# Minibinder variants against a Geomicrobium helix-turn-helix protein

The target is the helix-turn-helix conjugative transposon-like domain-containing protein from Geomicrobium.

Target sequence, possibly one domain of the protein: MTMNHPKKIEEIIQQFEPKIRKCLLETTPEERDDLRQVLYLKLTEIIQTFNEDNAPTFEEFKNRFRS

Starting binder sequence: SEKEARRRILAILEAGDAALKKSDGTIESLKKIISKTVSEVLSVDVEAGDLSPGRKESLQELADDLIEFLLKQGKPAFSVLASALSLVEAVANR

All structures and binding outcomes here are computed by a model, and none is measured.

## Helices 1 and 4 and the binder's tail

Q: Each mutant is built on and compared with the reference, the best design so far, initially the starting binder. In binder helix 1, L13 rests against target F58, F61, K62 and F65. What does L13R do?

A: The score does not separate the two, so the reference stays. Arginine finds no stable partner, and binder I9, L10 and E14 each lose a packing contact. The contacts do not explain why these losses are tolerated.

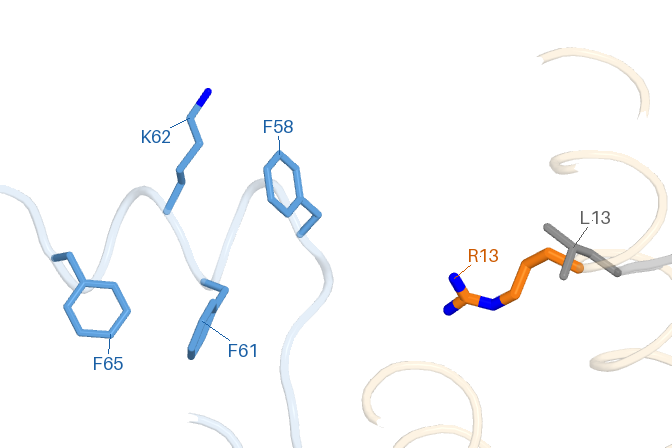
L13R beside target F58, F61, K62 and F65, with the old side chain gray, the new one orange and target residues blue. In every panel, a dashed line is a polar contact in that particular model; the discussion ignores those that don't recur across predictions.

Q: The binder's terminal R94 touches target V38 and forms a salt bridge with target D34. How does the charge reversal R94E fare?

A: Predicted affinity is about the same, and R94 is retained. Glutamate only grazes target L35 and V38, and binder E89 loses its bridge to target R64. Either these bridges matter little, or new contacts from binder F69 and S79 compensate.

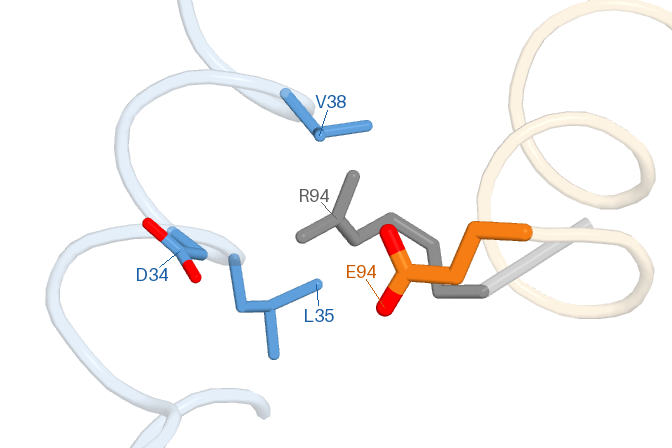
R94E with target D34, L35 and V38.

Q: L87, in binder helix 4, lies against target K42 and L43. What follows from L87K?

A: The modelled interface deteriorates sharply, and the substitution is dropped. Lysine contacts target K42 and I46 but no longer L43. A likely cause is the cost of placing a positive charge among nonpolar side chains and beside another lysine.

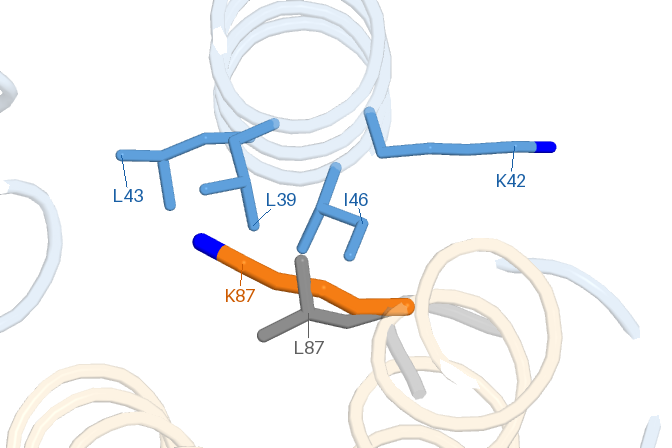
L87K with target L39, K42, L43 and I46.

## Around target E26 and the target's C-terminal end

Q: G54, in binder helix 3, just brushes target E26. Does adding a methyl group with G54A matter?

A: The mutant is level with the reference by the score and is not kept. Alanine makes the same marginal contact, while binder S58 gains a hydrogen bond to target E26 without evident benefit.

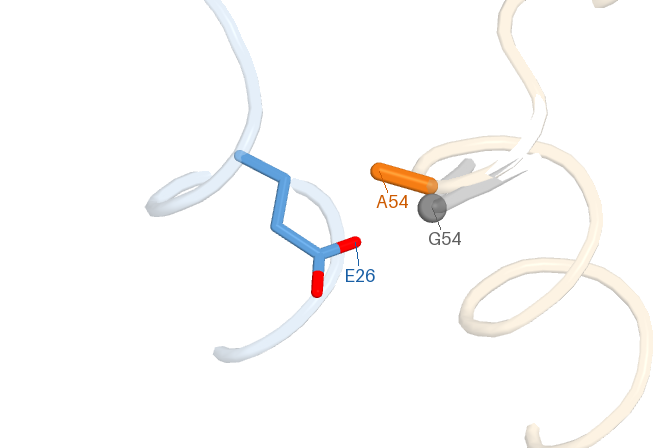
G54A with target E26.

Q: R6, in binder helix 1, has glancing contact with target F65 and R66. What happens with R6L?

A: Little change in affinity is expected, so R6 stays. Leucine hardly reaches the same two residues. Binder D45 gains a salt bridge to target R66 as some helix 1 packing is lost. Position 6 is probably too peripheral for its chemistry to count for much.

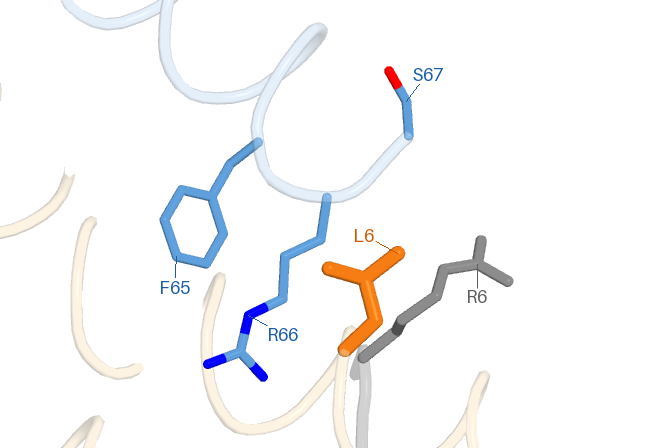
R6L with target F65, R66 and S67.

## The target's aromatic surfaces

Q: L85, in binder helix 4, sits against target F61. What is the effect of the polar substitution L85N?

A: The modelled interface neither improves nor deteriorates appreciably, and the reference stands. Asparagine keeps only a faint contact with the ring, while contacts along binder helix 1 rearrange. The leucine's packing appears dispensable.

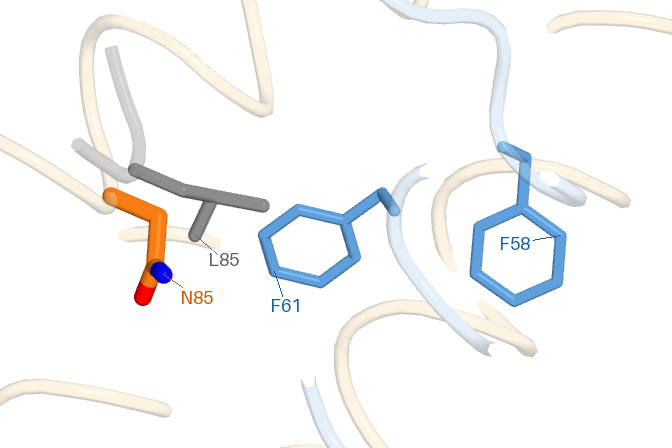
L85N with target F58 and F61.

Q: K75, in the binder loop before helix 4, leans on target F50. How does K75W compare?

A: It is about equal by the score and is set aside. Tryptophan reaches target I46 as well as F50, but binder L70 and S79 lose their hold on that phenylalanine. The large ring seems to trade one set of contacts for another.

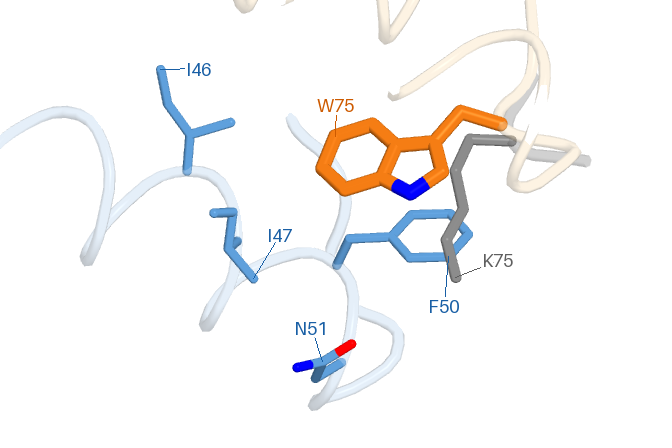
K75W with target I46, I47, F50 and N51.

Q: L62, in binder helix 3, nestles among target F16, K19, I20 and C23. What does L62D do?

A: It is expected to reduce affinity greatly and is rejected. The model cannot place this binder reliably, so no new contacts can be described. Burying a short, charged side chain in this largely nonpolar pocket is probably costly, even with target K19 nearby.

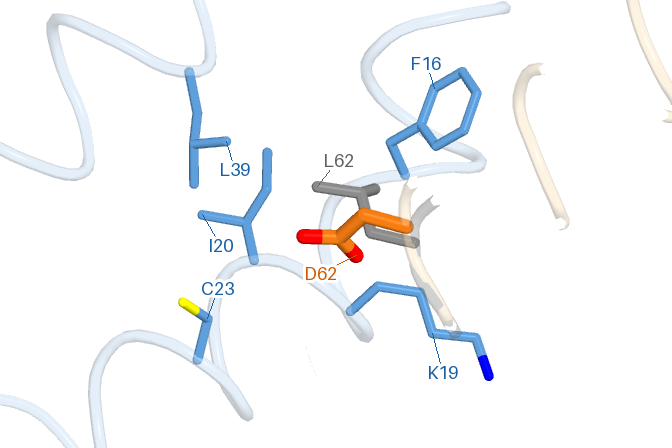
L62D with target F16, K19, I20, C23 and L39.

Q: What if the same leucine, packed among target F16, K19, I20 and C23, is shortened by L62A?

A: This mutant is inferior by the score, though less severely, and L62 remains. Alanine only skims target F16 and K19. Together, the two substitutions suggest that the pocket needs both nonpolar character and enough bulk to fill it.

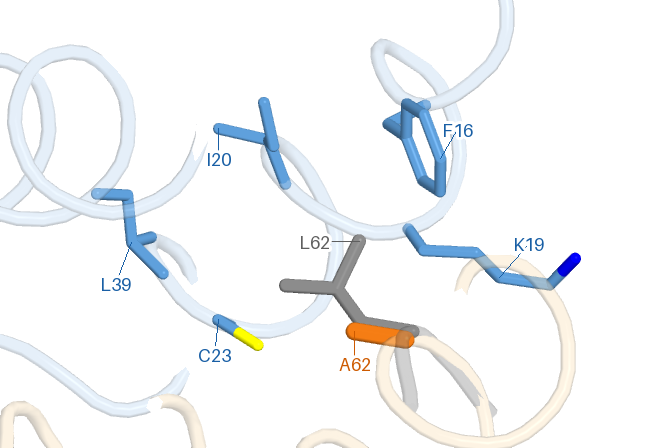
L62A with target F16, K19, I20, C23 and L39.

Q: F78, in binder helix 4, meets target F58. What comes of removing its side chain with F78G?

A: The modelled interface improves, and this mutant becomes the reference. Glycine scarcely contacts target F58, but binder S79 now donates or accepts a hydrogen bond at the backbone of target P56. Binder A82 also meets target F61, and binder L10 meets target F65, although binder L62 and S86 each lose a contact. Removing the ring may let the neighbouring surfaces settle together.

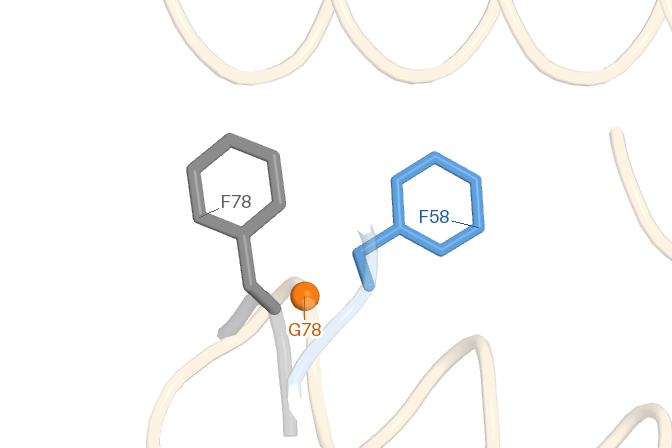
F78G with target F58.

Q: With F78G in place, L10 in binder helix 1 touches target F65 and R66. Does the isomer swap L10I make a difference?

A: Expected affinity holds steady, and leucine is kept. Isoleucine contacts only target F65, and binder L13 and E14 lose some packing. As with L13R, the prediction seems insensitive to thinner contact along this helix.

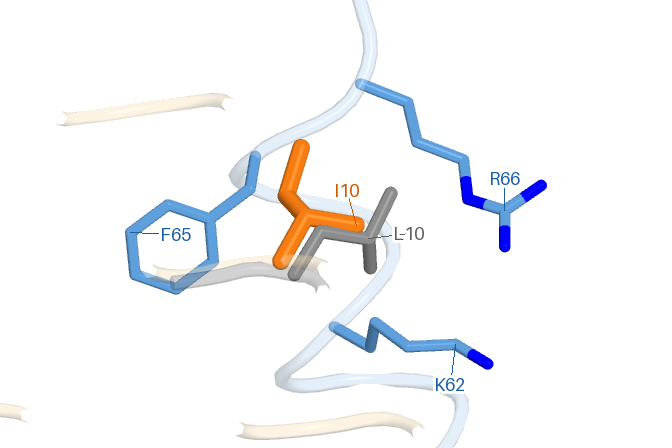
L10I with target K62, F65 and R66.

## Along binder helix 3

Q: Binder L70 rests on target F50. What does the larger, aromatic side chain of L70F bring?

A: By the score it brings no real change, so the reference is unaltered. Phenylalanine spans target I46, I47 and F50, while binder L66 loses contact with target L43. The gain and the loss may cancel.

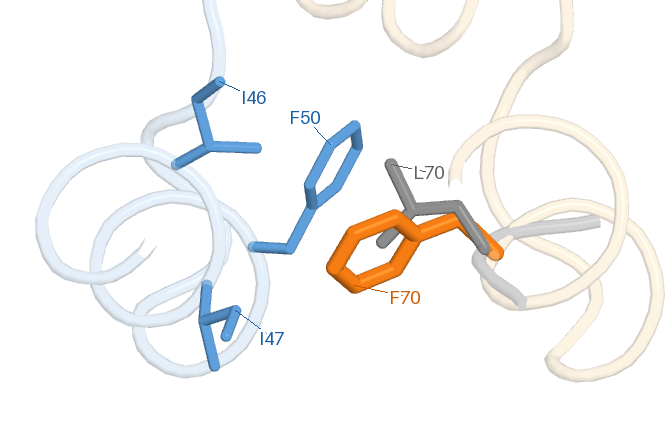
L70F with target I46, I47 and F50.

Q: Binder F69 lies across target I12, Q15 and F16 in the reference. How does F69Y fare?

A: The two designs are comparable by the score, and F69 stays. Tyrosine touches the same residues, which suggests that the ring does the packing and the added hydroxyl is simply tolerated.

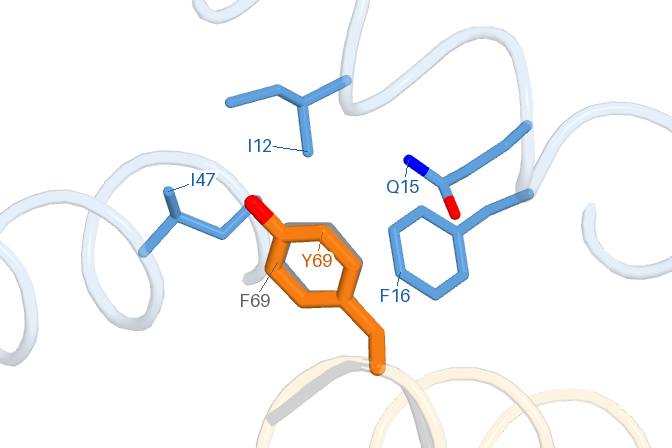
F69Y with target I12, Q15, F16 and I47.

Q: Binder R55 forms a hydrogen bond with target T27. What happens with R55K, which preserves the charge?

A: Affinity is expected to stay much the same, and the substitution is not adopted. Lysine replaces the hydrogen bond with packing against target E26 and T27, and binder L62 picks up target I20 and L39. The hydrogen bond appears replaceable.

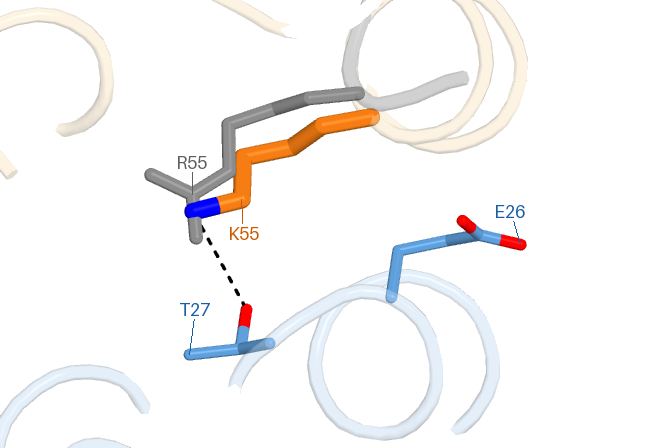
R55K with target E26 and T27.

Q: Binder Q60 has no lasting contact with the target. Does the negative charge of Q60E have an effect?

A: The modelled interface is essentially unchanged, and Q60 is retained. Glutamate also finds no target partner, which probably explains the indifference.

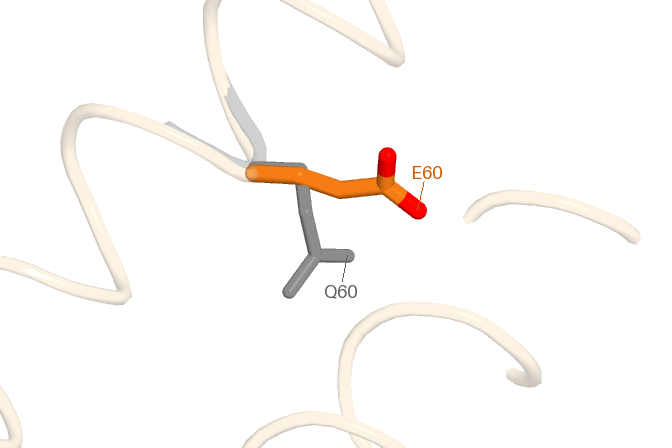
Q60E, with no target residue close enough to be drawn.

Q: Binder R55 still hydrogen-bonds to target T27 in the reference. What does the nonpolar substitution R55L do?

A: It is expected to enhance affinity, and the reference now carries R55L/F78G. Leucine lies against target C23 and E26. Binder L62 gains target I20 and L39, but it does so with R55K too, so that alone is an unlikely explanation. More plausibly, an uncharged, hydrophobic side chain suits the surface near target C23 better than arginine or lysine.

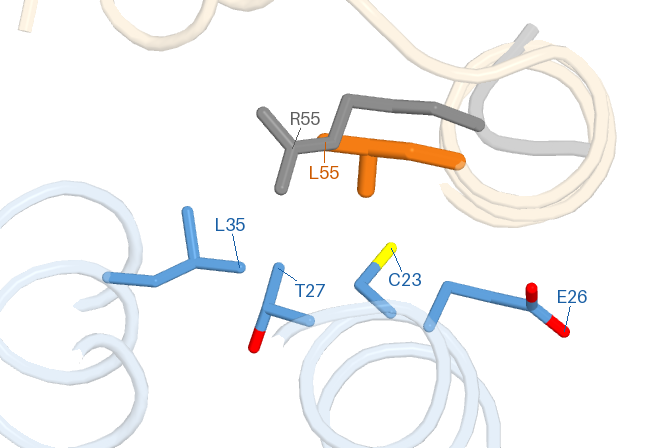
R55L with target C23, E26, T27 and L35.

## Helix 4 opposite target F58

Q: Binder G78 makes only slight contact with target F58. What is the result of G78R?

A: The mutant is inferior by the score, so glycine stays. Arginine presses against target F58 and forms a salt bridge with target E59, but also approaches the like charge of target K62. Repulsion may contribute, yet glycine outranks phenylalanine here too, so bulk is the likelier shared problem.

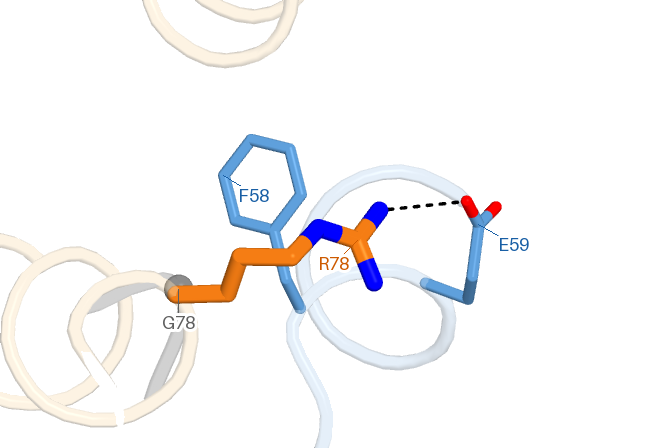
G78R with target F58 and E59.

## What this target wants from a binder

The best design in the series is R55L/F78G. It is far superior to the starting binder by the score, and its interface is predicted with confidence.

Final binder sequence: SEKEARRRILAILEAGDAALKKSDGTIESLKKIISKTVSEVLSVDVEAGDLSPGLKESLQELADDLIEFLLKQGKPAGSVLASALSLVEAVANR

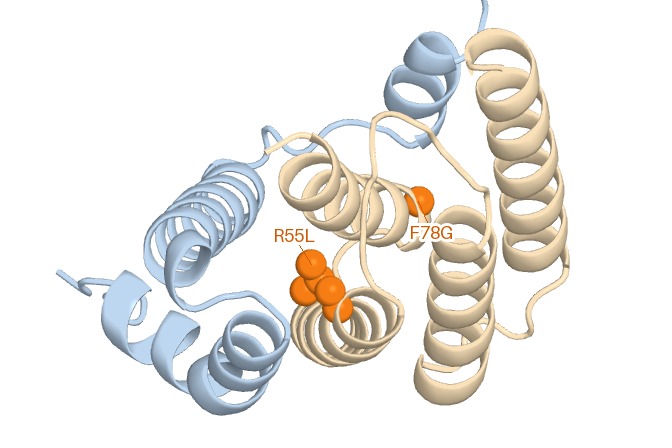
The whole final complex, with the target pale blue, the binder pale orange and the side chains that differ from the start as orange spheres.

The predictions favor a hydrophobic core built on binder L62, among target F16, I20, C23 and L39, and binder L87, against target K42 and L43. Leucine is the best residue tried at both. The charges tested there bring the largest predicted losses, and shrinking position 62 is also unfavorable.

Around that core, the predictions favor leucine at binder position 55, beside target C23, and glycine at binder position 78, where bulky side chains facing target F58 are best avoided. Binder positions 6, 10, 13, 54, 60, 69, 85 and 94 tolerate the substitutions tried. Extra contacts are no guarantee of higher predicted affinity: aromatic rings at binder positions 70 and 75 bring no clear gain, and a new salt bridge does not make up for arginine at 78.